# Minibinder substitutions against a Bacillus DinB-like protein

The target is a DinB-like domain-containing protein from Bacillus.

Target sequence: MKKQDLIEHNESISEWVLSLEEAGDEAWLAPTAEGKWPPAAIVSHMLFWDQYSLTERFPYFAEGAKLPGFPDFQKINDEAEAYALSGTAKEEILRRFAETRARIIQMLAGLEESDLDKEFFIGGNKLSAREYFIDFAEHDLHHKEQVEQFLNARSS

Starting 90-residue binder: GFEEDEEGMTEEEKEEKQEMLTALFKAIRAIMRLLRPLKKFLRALLAKVDPNSPEGIILKKLIEIISDIEDEYWEYSPNPGNIAALLLEQ

The predicted pose of the binder on its target:
């Protein structure tokens, strides 16, 4: 994926998340499957990881950088779930997601194409910034599929 | 500090493990990026057959298995390849 493809993906994901305004409140808070997160918690999970990435990952991408590998992902995920299920309004979650993703898009727009080819280490695993953003994009598409399949099944 | 002393590994052995895990996670990423197109292909095939036929049952099961793999891989974080850090630090 070129830089522009990554920007277009992130714009598409933000547009999709904002479209969930039209999801009913019952569906928004209903588990997508037994023991699985509802759409609210999935979007909150995406938001919290966007926030983590903006503060703890993206600013430190530099050729040869050695970044800490494994954050306490369970703590991040538990906090994201608690936020979504604590009575936080759907509109607030969607707005914060769009605002946070807009900062990621702005950061991507400020990069040169060659900046995406910088290689660094996360916990000893060597990867490029491009590979990092592609994984980020695949994660977005996975969660979009989860939510969309659930919402479509309910409307059938 | 002296992580080779804590783990009983030399610097050369740590570097070899790091290179192996980097190569392994590059291969895993390549495989995982193929699963979404494969699922789309299998769903397209499923739409063209009787879903209660033997072919339909197999296609539904394959789609389910792939979806379960994707759930385990992506549910923890946007970059599950960072799990390599745990393996290197052990």
């Amino acid at each position: 994926m070129k830089k522009q493809d990554l920007i277009e993906h992130n714009e598409s994901i933000s547009e999709w998340v904002l479209s969930l305004e039209e999801a009913g409140d019952e569906a928004w808070l209903a588990p997508t499957a037994e023991g699985k997160w509802p759409p609210a918690a999935i979007v909150s999970h995406m938001l919290f990881w966007d926030q983590y990435s903006l503060t703890e990952r993206f600013p430190y991408f530099a050729e040869g950088a050695k970044l800490p590998g494994f954050p306490d992902f369970q703590k991040i995920n538990d906090e994201a779930e608690a936020y979504a299920l604590s009575g936080t309004a759907k509109e607030e979650i969607l707005r914060r997601f769009a605002e946070t993703r807009a900062r990621i898009i702005q950061m991507l727009a400020g990069l040169e194409e060659s900046d995406l080819d910088k290689e660094f280490f996360i916990g000893g695993n060597k990867l490029s910034a491009r590979e990092y953003f592609i994984d980020f994009a695949e994660h977005d598409l996975h969660h979009k599929e989860q939510v969309e399949q659930f919402l479509n099944a309910r409307s059938s | 500090g002296f992580e080779e002393d804590e783990e009983g590994m030399t610097e050369e052995e740590k570097e070899e493990k790091q290179e192996m895990l980097t190569a392994l996670f590059k291969a895993i990423r390549a495989i995982m990026r193929l699963l979404r197109p494969l699922k789309k292909f299998l769903r397209a095939l499923l739409a063209k057959v009787d879903p209660n036929s033997p072919e339909g049952i197999i296609l539904k099961k394959l789609i389910e298995i792939i979806s379960d793999i994707e759930d385990e891989y992506w549910e923890y974080s946007p970059n599950p390849g960072n799990i390599a850090a745990l393996l290197l630090e052990q």

The target's site combines an acidic helix carrying Asp135, Glu138 and Glu145, an aromatic patch around Trp49, Phe70 and Phe73, and a strand-and-loop segment from Phe121 to Leu127. All structures and changes in binding described here are computed, not measured.

Substitutions are in the binder, and each variant is compared with the template, the best design so far.

## p.Glu70Gln/p.Trp74Tyr/p.Ser77Ala

In the starting binder, Glu70 lies near the like-charged target Glu145, Trp74 packs against target Asp135, Glu138, His139 and His142, and Ser77 touches target Trp49. The variant is predicted to be neutral, so the template stays. Gln70 rests on target His142, Tyr74 keeps most of the tryptophan's contacts, and Ala77 adds target Phe70. These conservative changes appear to be tolerated together.

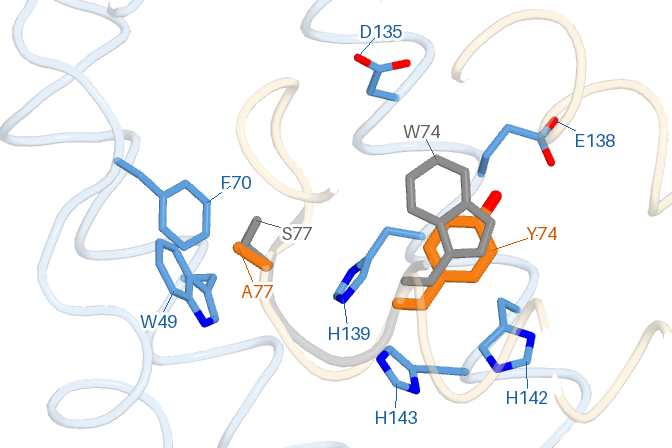
p.Trp74Tyr/p.Ser77Ala near target Trp49, His139 and His142, with old side chains gray, new ones orange and target residues blue. Throughout, dashed lines are the polar contacts of just the one model drawn; only those that persist from model to model count as bonds in the text.

## p.Phe25Tyr/p.Glu75Trp/p.Ser77Lys

Binder Phe25 grazes target Asn125, Glu75 forms a salt bridge with target Lys36, and Ser77 sits against target Trp49. Replacing them is predicted to be deleterious. Tyr25 hydrogen-bonds to target Asp135 and Trp75 finds target Trp37 and Phe73, but the salt bridge goes and Lys77 leaves Trp49. Those losses may outweigh the gains.

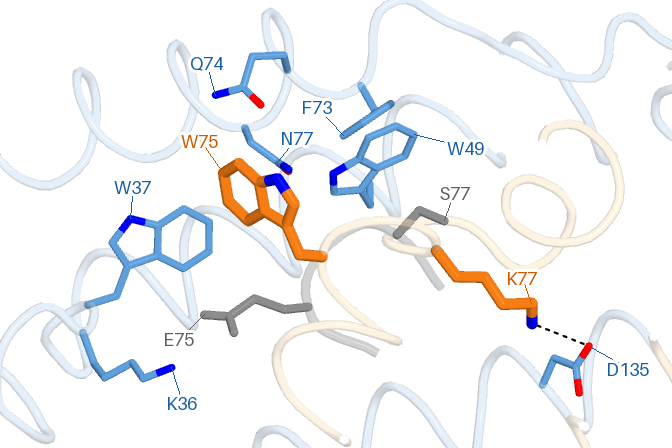
p.Glu75Trp/p.Ser77Lys near target Lys36, Trp37 and Trp49.

## p.Leu21Tyr/p.Trp74Tyr/p.Tyr76Met

Binder Leu21 has no stable partner, Trp74 lies along the target's acidic helix, and Tyr76 packs against target Phe73. This combination is predicted to stabilize the complex and becomes the template. Tyr21 brushes target Gly124, Tyr74 retains target His139 and His142, and Met76 retains Phe73. Nearby, binder Asp71 gains a salt bridge to target Lys36, but it does so in both earlier variants too. The contacts offer no clear explanation.

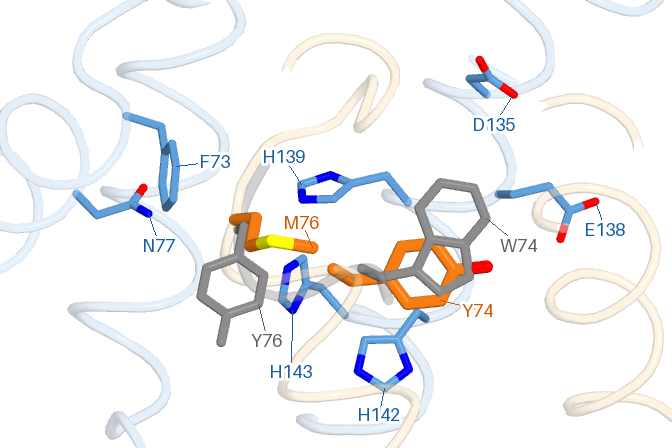
p.Trp74Tyr/p.Tyr76Met near target Phe73, His139 and His142.

## p.Gly81Ala/p.Ala85Glu/p.Leu86Tyr

In the binder's loop, Gly81 only skims the target. In helix 3, Ala85 touches target Gly69 and Phe70, and Leu86 touches Phe70. The substitutions are predicted to be beneficial, and all three pass into the template. Ala81 packs against target Ile122 and Leu127, Glu85 hydrogen-bonds to target Asn125 and the Gly124 backbone, and Tyr86 spans target Phe70 and Phe73. Added nonpolar packing and a polar anchor could both contribute.

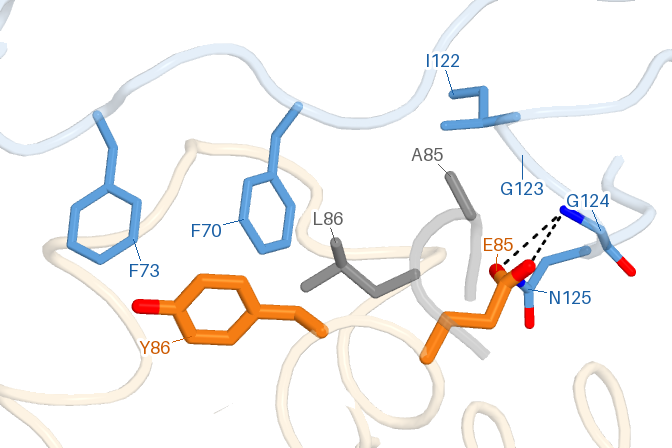
p.Ala85Glu/p.Leu86Tyr near target Phe70, Phe73, Gly124 and Asn125, with the old binder overlaid on the new pose.

## p.Thr22Tyr/p.Phe25Met/p.Pro80Ile

Binder Thr22 hydrogen-bonds to the backbone of target Lys126, Phe25 lightly touches target Asn125 and Asp135, and Pro80 rests on target Phe70. The changes are predicted to destabilize the complex. Met25 packs against Asn125, but Tyr22 loses the hydrogen bond and Ile80 has no lasting contact. The larger residues at 22 and 80 may fit poorly.

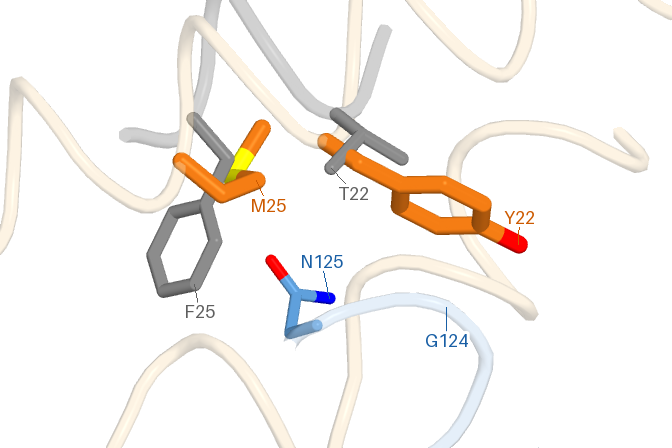
p.Thr22Tyr/p.Phe25Met near target Gly124 and Asn125, with the old binder overlaid on the new pose.

## p.Phe25Ile/p.Arg29Met/p.Asn79Gly

Binder Phe25 makes only glancing contact, whereas Arg29 forms salt bridges with target Glu131 and Asp135, and Asn79 hydrogen-bonds to Asp135 and packs against target Tyr132. The prediction is strongly deleterious. Ile25 loses touch with the target, and Met29 and Gly79 hardly reach it. Leaving the Asp135 carboxylate without these polar partners is a likely cost.

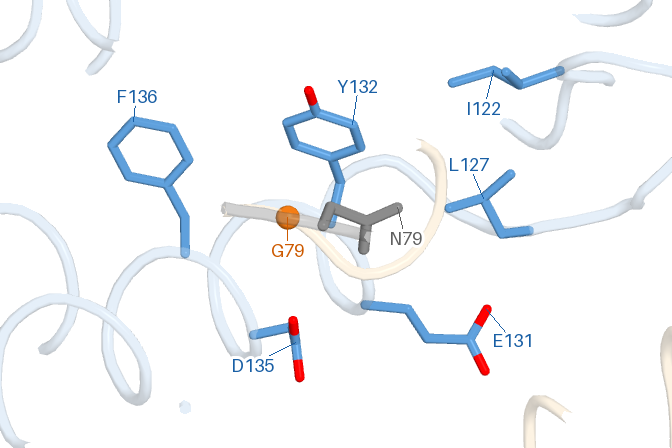
p.Asn79Gly near target Tyr132 and Asp135.

## p.Asp68Glu/p.Glu75Leu/p.Tyr86Met

Binder Asp68 pairs with target Lys36, Glu75 lies against target Trp37, and Tyr86 covers target Phe70 and Phe73. A less stable complex is predicted. Leu75 preserves the Trp37 contact, but Glu68 loses the salt bridge and Met86 reaches only Phe70. The missing ion pair and reduced aromatic packing may both matter.

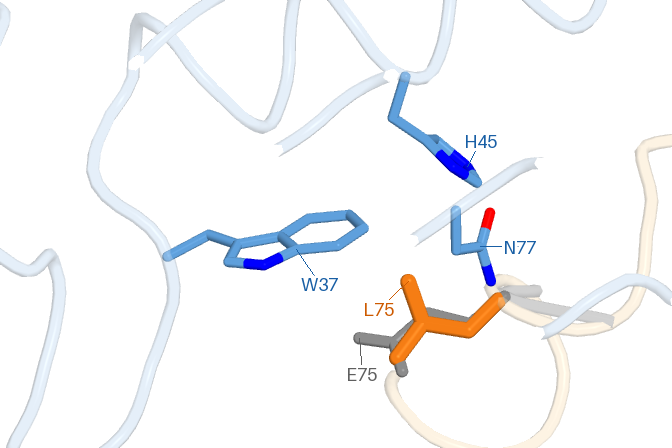
p.Glu75Leu near target Trp37 and Asn77.

## p.Arg43Glu/p.Pro78Leu/p.Tyr86Asn

Binder Arg43 forms a salt bridge with target Glu145, Pro78 nestles among target Trp49, Phe136 and His139, and Tyr86 contacts the target's phenylalanine pair. This variant is predicted to destabilize the complex greatly. Leu78 keeps the proline's neighbors, but Glu43 faces a like charge and Asn86 only grazes target Phe73. Repulsion and lost packing probably combine.

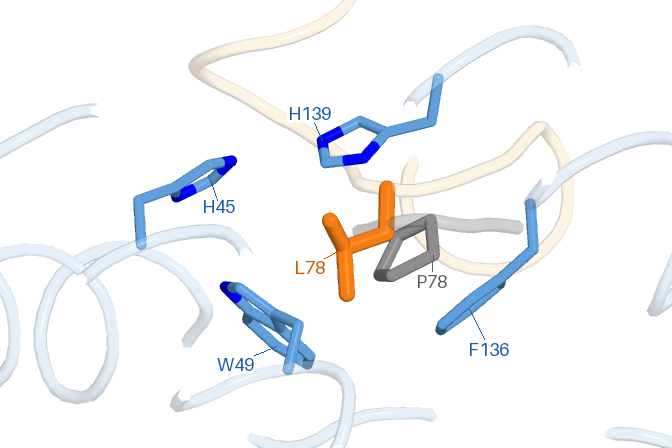
p.Pro78Leu among target Trp49, Phe136 and His139.

## p.Tyr21Phe/p.Thr22Val/p.Arg36Tyr

Binder Tyr21 skims target Gly124 and Asn125, Thr22 bonds to the target's Lys126 backbone, and Arg36 bridges target Glu138 and Glu145. The set is predicted to be deleterious. Phe21 makes no steady contact, Val22 packs without the hydrogen bond, and Tyr36 scarcely meets Glu145. An uncharged ring is probably a poor replacement for arginine between carboxylates.

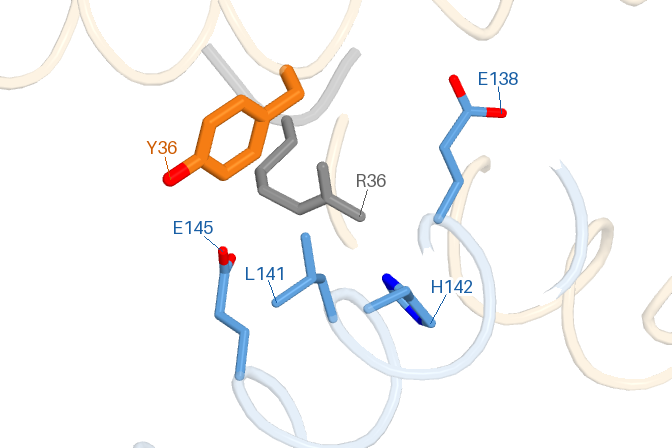
p.Arg36Tyr near target Glu138, Leu141 and Glu145.

## p.Met76Trp/p.Pro80Tyr/p.Ala81Gln

Binder Met76 touches target Phe73, Pro80 touches target Phe70, and Ala81 fits against target Ile122 and Leu127. Enlarging all three is predicted to be highly deleterious. Trp76 still meets Phe73, but Tyr80 finds no stable partner and Gln81 loses the alanine's close packing. This stretch of the binder's loop seems to have little room for bulk.

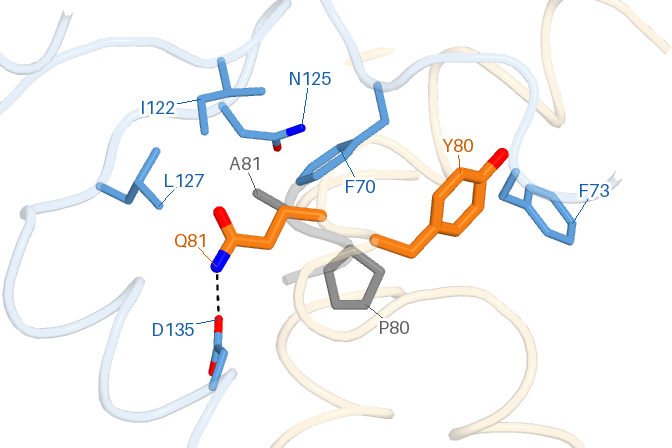
p.Pro80Tyr/p.Ala81Gln near target Phe70, Ile122 and Leu127.

## p.Arg33Glu/p.Asp71Ser/p.Glu85Phe

Binder Arg33 pairs with target Asp135, Asp71 engages target Lys36 and His142, and Glu85 bonds to target Gly124 and Asn125. Marked destabilization is predicted. Glu33 places a negative charge beside Asp135, Ser71 keeps only a hydrogen bond to Lys36, and Phe85 cannot make the glutamate's bonds. Any of these polar disruptions could contribute.

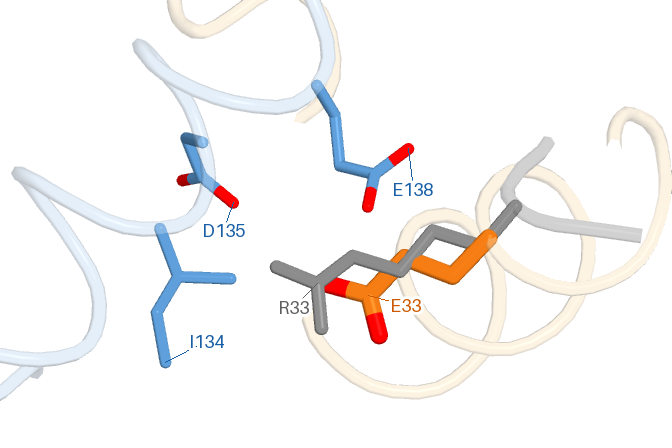
p.Arg33Glu near target Asp135 and Glu138.

## p.Gln18Arg/p.Ala81Gly/p.Asn82Asp

Binder Gln18 packs against target Phe121 and Gly124, Ala81 against target Ile122 and Leu127, and Asn82 against target Gly69 and Phe70. The predicted effect is neutral, and the template is retained. Asp82 gains a salt bridge to target Arg57, while Arg18 approaches the like-charged target Lys66 and Gly81 gives up the alanine's packing. Gains and losses may cancel, or each may be small.

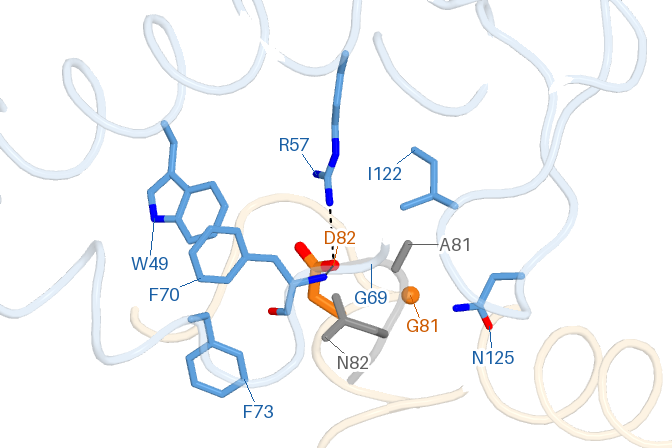
p.Ala81Gly/p.Asn82Asp near target Arg57, Phe70 and Ile122, with the old binder overlaid on the new pose.

## p.Arg33Lys/p.Tyr74Trp/p.Glu85Arg

Binder Arg33 contacts target Asp135 and Glu138, Tyr74 lies on target His139 and His142, and Glu85 bonds to the target's Gly124–Asn125 turn. The variant is predicted to be strongly deleterious. Trp74 keeps the histidine contacts, but Lys33 loses the salt bridge to Asp135 and Arg85 merely brushes target Gly123. Positive charge alone may be insufficient at 33, although the loss at 85 could also explain the result.

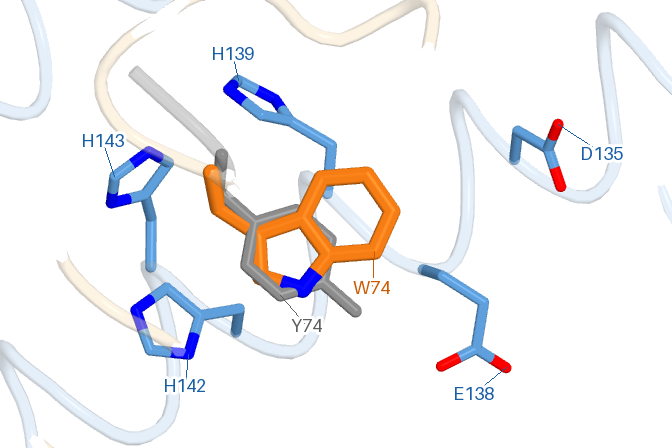
p.Tyr74Trp near target Glu138, His139 and His142.

## p.Arg29Glu/p.Lys39Ser/p.Asp68Asn

Binder Arg29 pairs with target Glu131 and Asp135, Lys39 just reaches target Glu145, and Asp68 pairs with target Lys36. These substitutions are predicted to destabilize the complex. Glu29 now sits beside like charges, Ser39 loses contact, and Asn68 has no charge to pair with Lys36. Poorer charge complementarity is the likely cause.

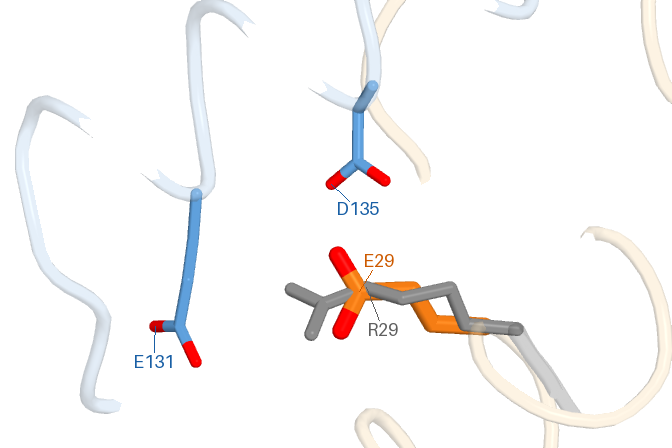
p.Arg29Glu near target Glu131 and Asp135.

## p.Thr22Ala/p.Pro78Asn/p.Glu85Ser

Binder Thr22 and Glu85 hydrogen-bond to the target's strand-and-loop segment, and Pro78 sits among target Trp49, Phe136 and His139. A deleterious effect is predicted. Ala22 loses its bond, Asn78 adds bonds to target Ser53 and the Trp49 backbone, and Ser85 switches to the backbone of target Gly69 and Phe70. The new bonds apparently fail to compensate, perhaps because burying a polar group among rings is costly.

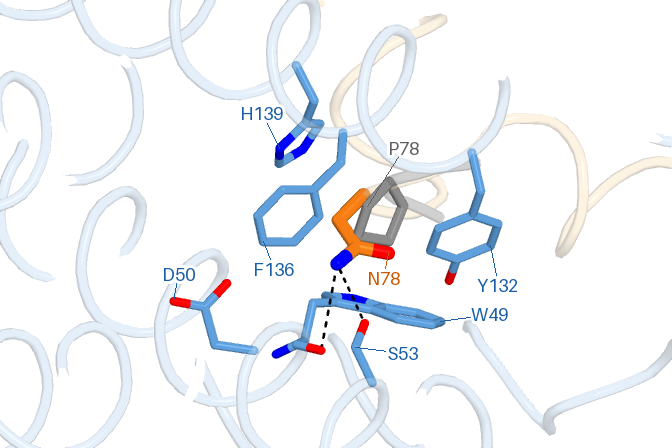
p.Pro78Asn near target Trp49, Ser53 and Phe136.

## p.Asp68Glu/p.Glu75Asp/p.Pro78Glu

Binder Asp68 pairs with target Lys36, Glu75 rests on target Trp37, and Pro78 occupies the aromatic pocket beside target Trp49. The variant is predicted to be deleterious. Glu68 and Asp75 preserve their predecessors' contacts here, while Glu78 brings a carboxylate into the pocket, near target Asp50. Charge burial and repulsion are plausible costs, as is losing proline's rigidity.

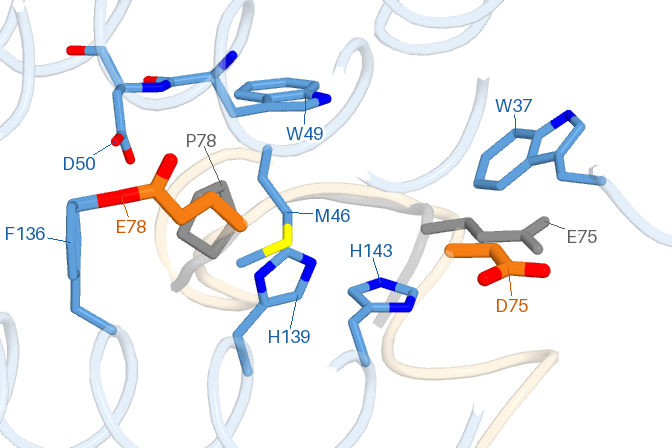
p.Glu75Asp/p.Pro78Glu near target Trp37, Trp49 and Asp50.

## p.Glu70Gln/p.Pro80Ser/p.Asn82Asp

Binder Glu70 packs against target His142, while Pro80 and Asn82 both touch target Phe70. Together the changes are predicted to be neutral, leaving the template in place. Gln70 keeps His142, Ser80 hydrogen-bonds to target Asp135, and Asp82 again pairs with target Arg57. Binder Arg29 loses its salt bridge to Asp135, which may offset the gains.

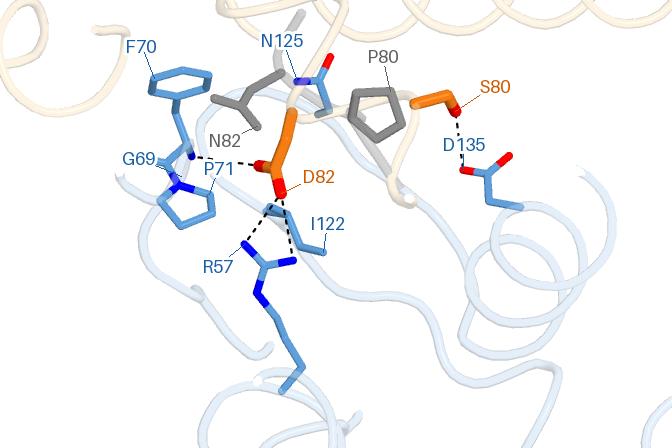
p.Pro80Ser/p.Asn82Asp near target Arg57, Phe70 and Asp135.

## p.Tyr21Asp/p.Ser77Glu/p.Glu85Arg

Binder Tyr21 grazes the target's Gly124–Asn125 turn, Glu85 hydrogen-bonds to it, and Ser77 packs against target Trp49 and Phe70. The combination is predicted to destabilize the complex severely. Asp21 touches Gly124, and Glu77 pairs with target Arg57 but leaves Phe70. Arg85 has no steady partner, so the lost anchor at 85 is again a suspect.

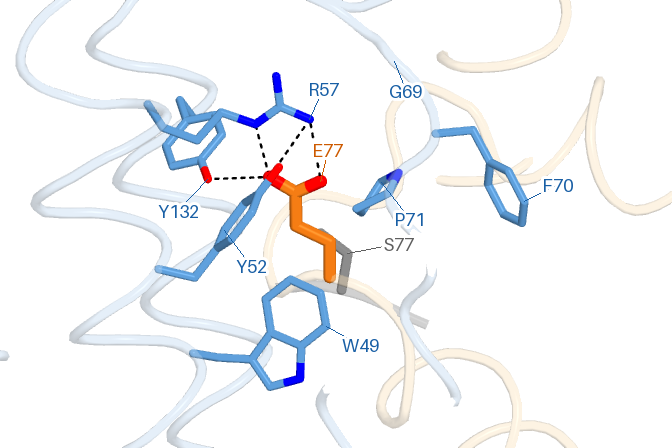
p.Ser77Glu near target Trp49, Arg57 and Phe70.

## The best design and what the target favors

The best design carries p.Leu21Tyr/p.Trp74Tyr/p.Tyr76Met/p.Gly81Ala/p.Ala85Glu/p.Leu86Tyr. It is predicted to form a far more stable complex than the starting binder, with a confidently modelled interface.

Final sequence: GFEEDEEGMTEEEKEEKQEMYTALFKAIRAIMRLLRPLKKFLRALLAKVDPNSPEGIILKKLIEIISDIEDEYYEMSPNPANIAEYLLEQ

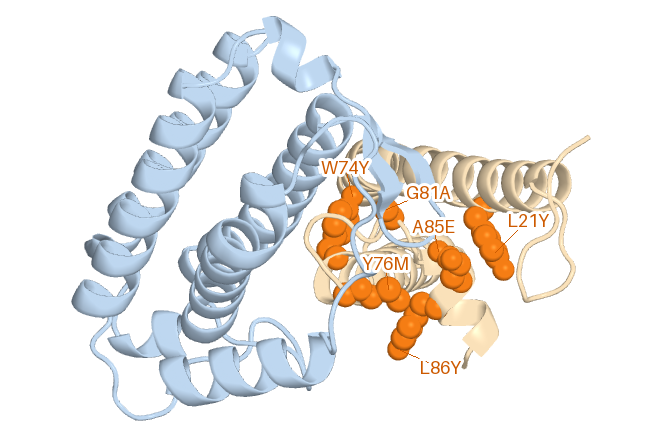
The whole final complex, with the target pale blue, the binder pale orange and side chains that differ from the start as orange spheres.

Because substitutions come in groups, preferences at single positions are inferences. The predictions favor arginines at binder positions 29, 33, 36 and 43, facing the target's acidic helix, with Asn79 also bonding to target Asp135. Binder Asp68 and Asp71 complement target Lys36, while Thr22 and Glu85 supply hydrogen bonds to the strand-and-loop segment.

Packing favors an aromatic binder residue at 74 against the target's histidines, Met76 against target Phe73, Pro78 in the pocket by target Trp49, and Tyr86 across target Phe70 and Phe73. Small side chains suit binder positions 77, 80 and 81, while Gln70 and Asp82 appear tolerated.

The predictions argue against acidic or uncharged replacements for the arginines, long charged residues at 77, polar residues at 78, bulk at 80 and 81, and giving up the glutamate at 85.